Nanobody mutations at the surface of FliT

The surface this nanobody covers on the flagellar protein FliT is mostly helical, with a patch of aromatic and aliphatic side chains among charged ones. All structures and changes in binding described here come from computation, not measurement.

Target sequence: MAHTLEQKIIGLLEQETALRQWLEQMRALIKDSRGVTVIAGLSPAETEEFLRLDPQIRAHRGAMSQTEFEAARERHAELKDKIDTALQDNAIESLSDWGGAAARG

Starting binder sequence: ELQLVESGGGLVQAGGSLTVSCAASGFTVSDYNMGWSRQAPGKERELVAYIYNKGVTTYEDTVKGRFTISRDNAKNTLYLQMNSLKPEDTAMYYCARYDLSEGFILYWGQGTQVTVSG

Computed backbone of the complex, before any changes:
């Protein structure tokens, strides 16, 4: 079970090269307590879901009905908010640590 | 139509300072997460500075304390002020808009060259 979900996450990340690179640069691809690759702020299941929904929203609905697309956009926005919160919290924590290590200069 | 136009690059001596600018049109810079990336010959493009739409900033470790990202909402322009420049900072510098609201979309400008000699 855990190997199957992580394999799916890795496969989705390979399909999303630009998103993967951005997440790596933001230090947002992390391991959870079980060693599963996740996006910061998301569980493994939420990570898989976001990576699956993101290209569908970007391609604008496709074969989805209007109701299906609206639900997907809402769910994608919920997951996006979790990611944004986690990334901003990490940036704030990094600034707090800066004061203790006083830079040269 | 969305455009990002970088400018202000040039040749500067090690230890010097330079500010690069990114004029944006087609959107309001303060509504989006924005960043500066750079690419040196033969290397991968790397994010060096990022500003969240709410104003929080973050920096790549090797530029912390030397580079400052900022924006001027009246001019709809993003800035990267670079101090204490080193030859290793030589690169093409790109402005980017990051957007997750309609799926991950990354927009780049054409870049501005910064060359640090000495």
């Amino acid at each position: 079970m855990a190997h199957t979900l992580e394999q799916k996450i890795i496969g989705l990340l390979e399909q999303e090269t630009a998103l993967r690179q951005w997440l790596e640069q933001m230090r947002a691809l992390i391991k959870d307590s079980r060693g599963v690759t996740v996006i910061a702020g998301l569980s493994p299941a939420e990570t898989e879901e976001f990576l699956r929904l993101d290209p569908q929203i970007r391609a604008h609905r496709g074969a989805m009905s209007q109701t299906e697309f609206e639900a997907a956009r809402e769910r994608h926005a919920e997951l996006k908010d979790k990611i944004d919160t986690a990334l901003q919290d990490n940036a704030i924590e990094s600034l707090s640590d800066w004061g203790g290590a006083a830079a040269r200069g | 139509e969305l455009q990002l136009v970088e400018s202000g690059g040039g040749l500067v001596q090690a230890g010097g300072s330079l500010t690069v600018s990114c004029a944006a049109s087609g959107f309001t810079v303060s509504d989006y997460n924005m960043g500066w990336s750079r690419q040196a010959p033969g290397k991968e493009r790397e994010l060096v500075a990022y500003i969240y739409n709410k104003g929080v900033t973050t920096y790549e470790d090797t530029v912390k304390g030397r580079f400052t990202i900022s924006r001027d909402n009246a001019k709809n322009t993003l800035y990267l002020q670079m101090n204490s420049l080193k030859p290793e900072d030589t690169a093409m510098y790109y402005c980017a808009r990051y957007d997750l609201s309609e799926g991950f979309i990354l927009y780049w400008g054409q870049g501005t060259q910064v060359t640090v000699s000495g």

Numbering is sequential along each chain, rather than by an antibody scheme. Each candidate is made from the running best, initially the starting binder, and compared with it.

Q: Does F104M leave binding unchanged?

A: No, predicted binding goes down. In the binder's CDR3 loop, F104 rests against target A18, L19 and W22, while its backbone hydrogen-bonds to target D54 and R58. With flexible methionine, the binder cannot be placed reliably, so a need for the rigid ring is only an inference.

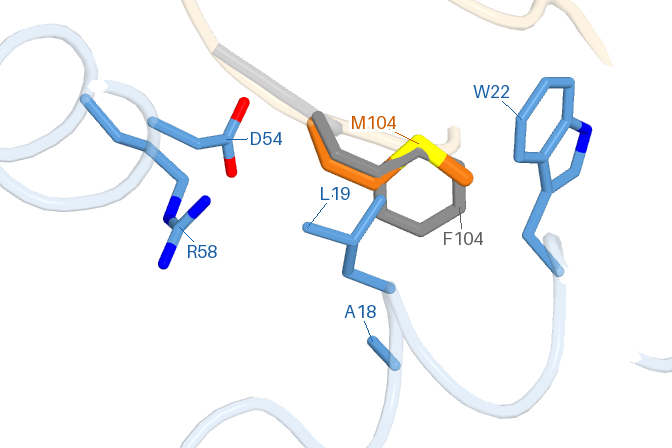
F104M near target A18, L19 and W22, with the old side chain gray, the new one orange and target residues blue. Throughout, dashed lines are the polar contacts of just the one model drawn; the discussion ignores those that don't recur across predictions.

Q: Is binding diminished in the L100D variant?

A: No, it is predicted to be about the same. In CDR3, leucine touches target W22 and K80. Aspartate gives up W22 and forms a salt bridge with K80, but sits near the target's negative D84. The gain and costs may cancel.

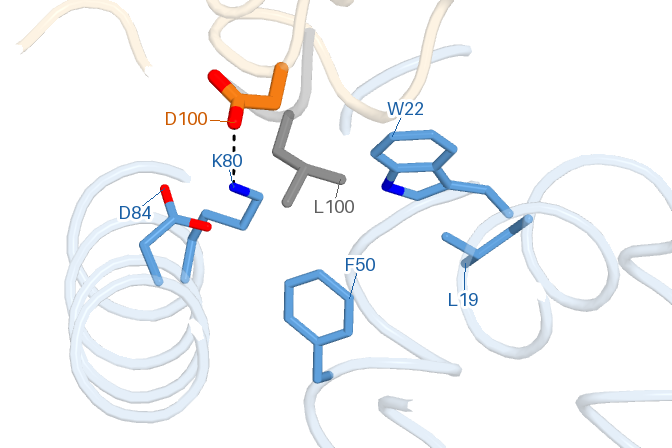
L100D beside target W22, K80 and D84.

Q: In which direction does F104L push binding?

A: Sharply downward, in the prediction. No dependable bound arrangement emerges, so there are no new contacts to inspect. Leucine is hydrophobic too, which suggests that greasiness alone does not satisfy target A18, L19 and W22.

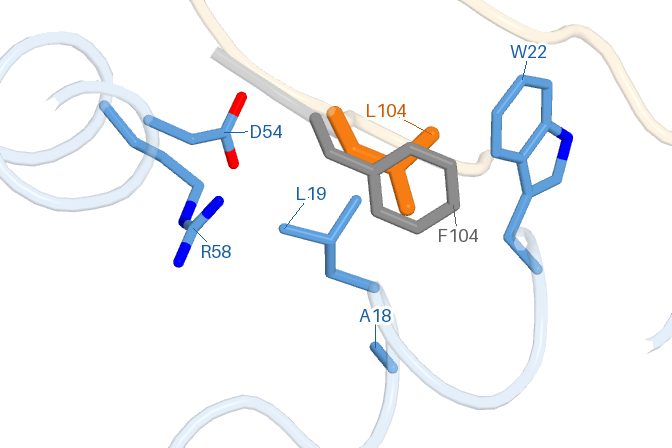
F104L with target A18, L19 and W22.

Q: Before I order E102Q, does it hurt binding?

A: No, it is predicted to be essentially neutral. This CDR3 residue's salt bridge to target R73 becomes a hydrogen bond, so the charge seems dispensable. Elsewhere, binder V56 meets target A91, and binder R45 loses its backbone hydrogen bond to target Q25.

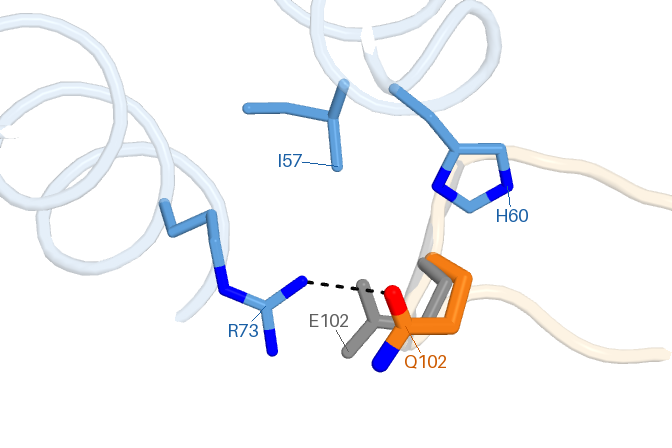
E102Q near target I57, H60 and R73.

Q: What does F104I do to binding?

A: It severely impairs predicted binding, and the binder's placement again becomes uncertain. Branched isoleucine, like methionine and leucine, lacks the flat face that phenylalanine presents to the target around W22, a plausible reason for all three losses.

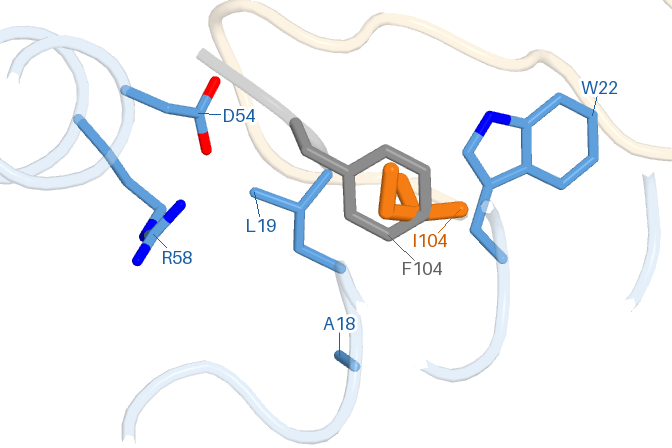
F104I beside target A18, L19 and W22.

Q: Does Y52F confer improved recognition of the target?

A: Yes, modelled recognition improves, and Y52F is carried forward. Removing the hydroxyl costs this CDR2 residue a hydrogen bond to the backbone of target L87, but the ring stays against L87 and Q88 and adds target M26. The site may prefer a wholly nonpolar ring. Binder R45 also loses its backbone bond to target Q25.

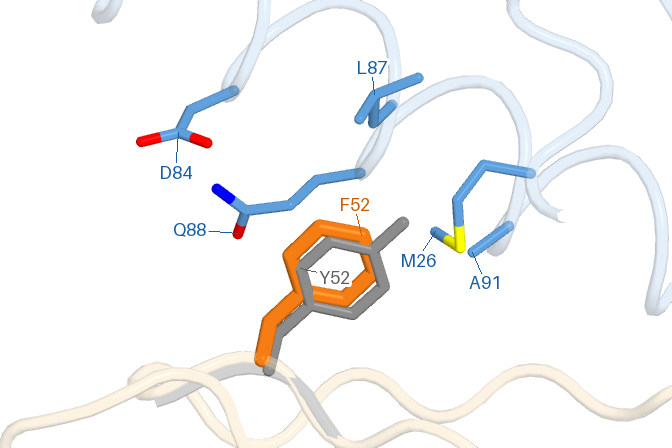
Y52F among target M26, L87 and Q88.

Q: Does L100W leave binding unchanged?

A: No, computed binding goes up, and W100 joins the running best. Tryptophan keeps leucine's contacts with target W22 and K80 and reaches target L19 and F50, apparently filling the hydrophobic patch better. Binder L47, F52 and V56 also gain contacts with target M26, D84 and Q88, respectively.

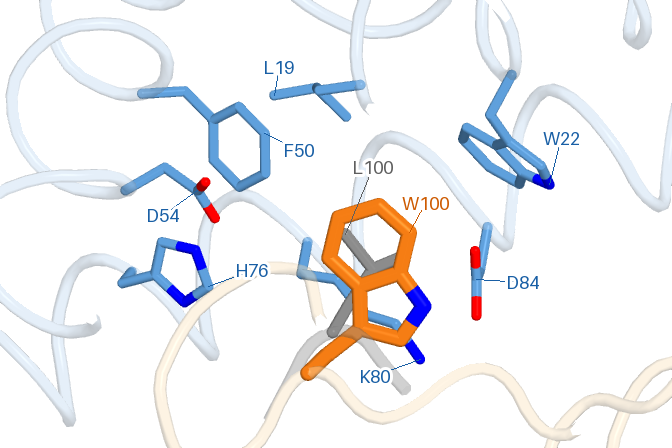
L100W among target L19, W22, F50 and K80.

Q: Is binding diminished in the V56L variant?

A: Yes, the prediction has it diminished. In CDR2, valine touches target Q88 and I92, and leucine adds A91. However, binder N33 and F52 lose their contacts with target D84, and binder W100 leaves target L19. The longer side chain may nudge its neighbors out of place.

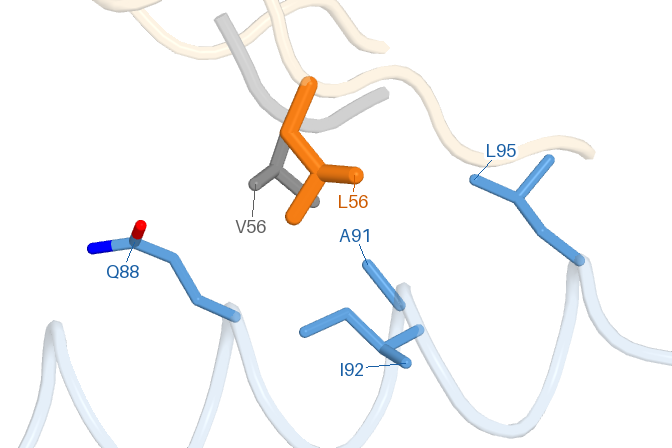
V56L near target Q88, A91 and I92.

Q: In which direction does N33Q push binding?

A: Upward, as modelled, so Q33 is kept. In CDR1, asparagine hydrogen-bonds to target D84, whereas glutamine bonds to both D84 and K80. Its extra methylene probably lets the amide, both a donor and an acceptor, span the oppositely charged pair.

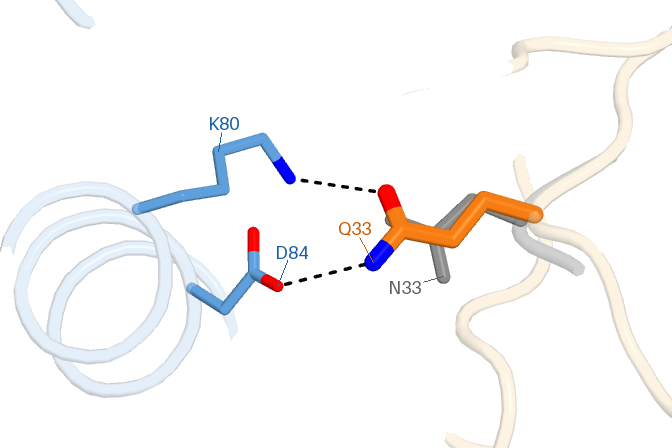
N33Q with target K80 and D84.

Q: Before I order Y50R, does it hurt binding?

A: Yes, predicted binding suffers badly. The binder's Y50, in CDR2, lies against target W22 and M26. Arginine yields no trustworthy model of the complex, perhaps because burying a charge against these hydrophobic residues is costly.

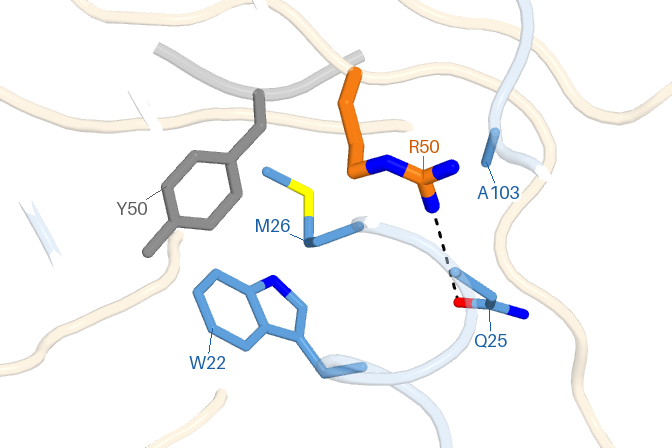
Y50R near target W22, Q25 and M26.

Q: What does W100F do to binding?

A: It leaves computed binding about unchanged, and W100 stays. Phenylalanine holds target W22 and K80 but not L19 or F50, suggesting that an aromatic face matters more than the extra reach. Binder Y50 gains a hydrogen bond to target W22, while binder L47 loses target M26.

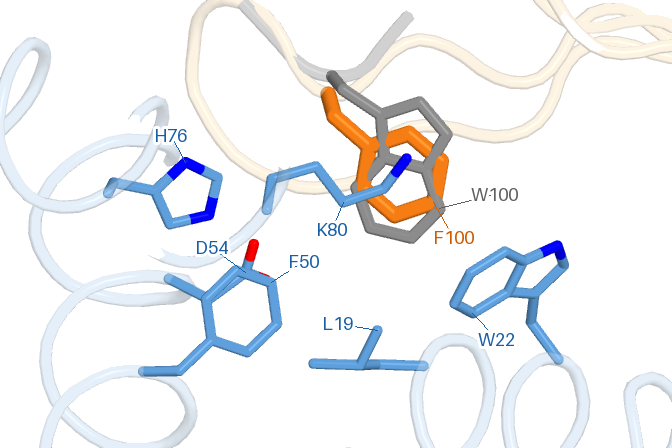
W100F among target L19, W22, F50 and K80.

Q: Does Y50V confer improved recognition of the target?

A: No, predicted recognition worsens greatly. Valine still touches target W22 but misses M26. Binder Q33, L47 and F52 also lose their links to target K80, M26 and D84, respectively, so the larger tyrosine may support the surrounding interface.

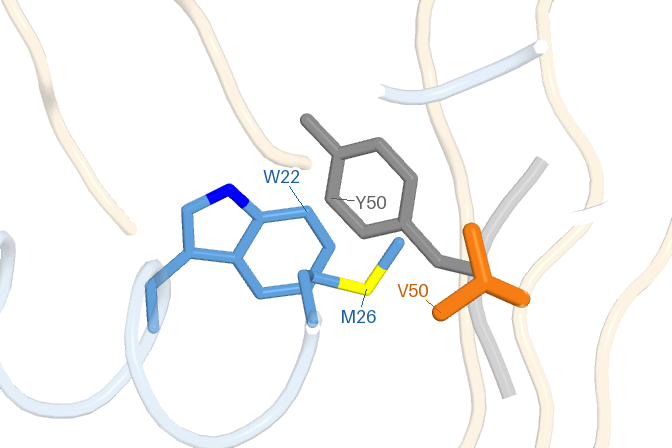
Y50V beside target W22 and M26.

Q: Does E102Y leave binding unchanged?

A: Yes, modelled binding is much the same, and E102 remains. Tyrosine replaces the salt bridge to target R73 with packing against target F69 and R73, plus a hydrogen bond between its backbone and that of target R58. The trade appears even.

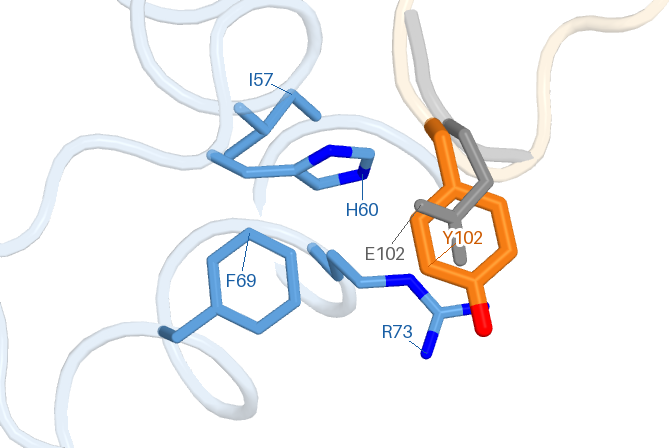
E102Y near target F69 and R73.

Q: Is binding diminished in the S101E variant?

A: No, it is expected to hold about level, and the mutation is not kept. In CDR3, serine's backbone hydrogen bond to target R73 gives way to a salt bridge. That may add little, since binder E102 already pairs with R73. Binder K64 also comes close to the similarly positive target R27.

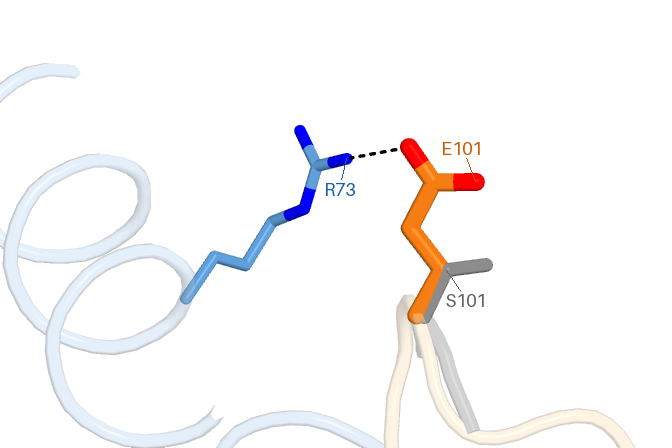
S101E with target R73.

Q: In which direction does W100N push binding?

A: Downward, in the prediction. Small, polar asparagine only grazes target H76 and K80, giving up tryptophan's packing against target L19, W22 and F50. Binder Q33 also loses its hydrogen bond to K80, which may add to the cost.

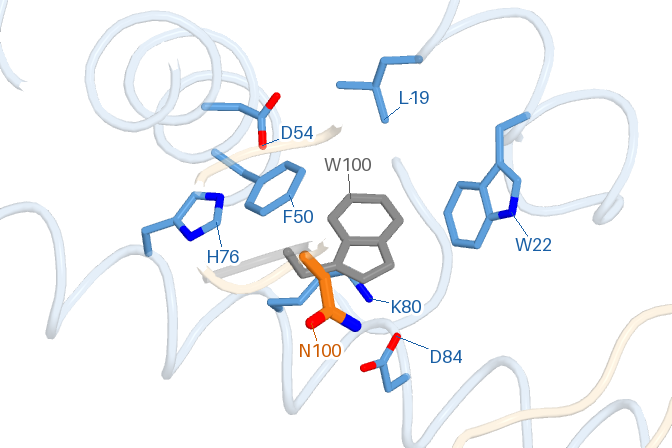
W100N near target W22, H76 and K80.

Q: Before I order W100T, does it hurt binding?

A: Yes, computed binding suffers. Of tryptophan's partners, threonine retains only target K80, and it seems too short to cover the hydrophobic patch. Binder Q33 loses its bond to K80, and binder F52 parts from target D84.

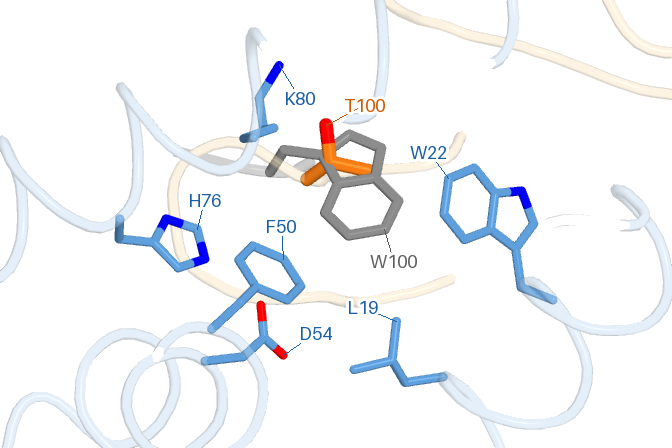
W100T among target L19, W22, F50 and K80.

Q: What does W100L do to binding?

A: It impairs predicted binding. Restoring leucine keeps target W22 and K80 but drops L19 and F50. Phenylalanine touches the same pair without penalty, so the difference may lie in ring shape, or in the links leucine also loses, from binder Q33 to target K80 and binder F52 to target D84.

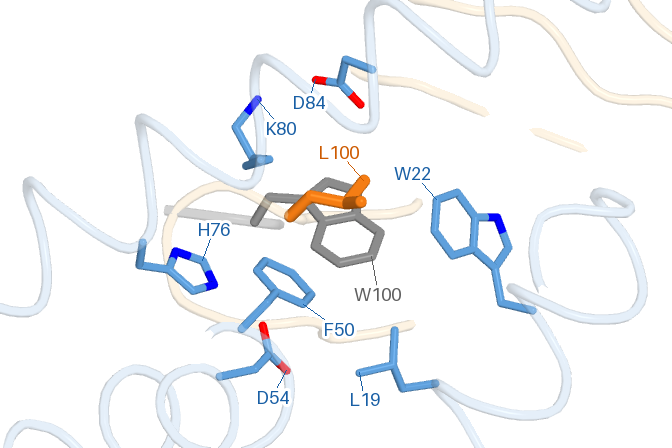
W100L beside target W22, F50, K80 and D84.

The overall best is N33Q+Y52F+L100W, which is predicted to bind far better than the starting binder and has a confidently modelled interface.

Final sequence: ELQLVESGGGLVQAGGSLTVSCAASGFTVSDYQMGWSRQAPGKERELVAYIFNKGVTTYEDTVKGRFTISRDNAKNTLYLQMNSLKPEDTAMYYCARYDWSEGFILYWGQGTQVTVSG

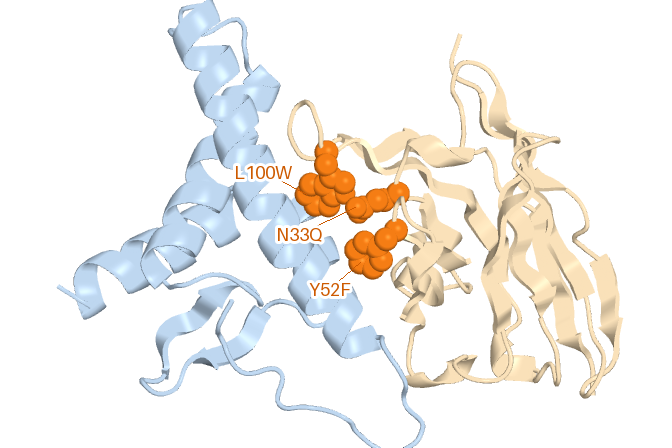
The whole final complex, with FliT pale blue, the binder pale orange and the N33Q+Y52F+L100W side chains as orange spheres.

The predictions favor a binder that lays aromatic rings over the target's hydrophobic patch around L19, W22 and M26: phenylalanine at 104, tyrosine at 50, tryptophan or phenylalanine at 100, and phenylalanine rather than tyrosine at 52. Alongside these, they favor glutamine at binder position 33, long enough to reach both target K80 and D84.

Binder positions 101 and 102, facing target R73, tolerate the mutations tried without clear gain. The predictions argue against aliphatic replacements at 104, arginine or valine at 50, leucine or small polar residues at 100, and enlarging valine to leucine at 56, where added contact comes with losses elsewhere.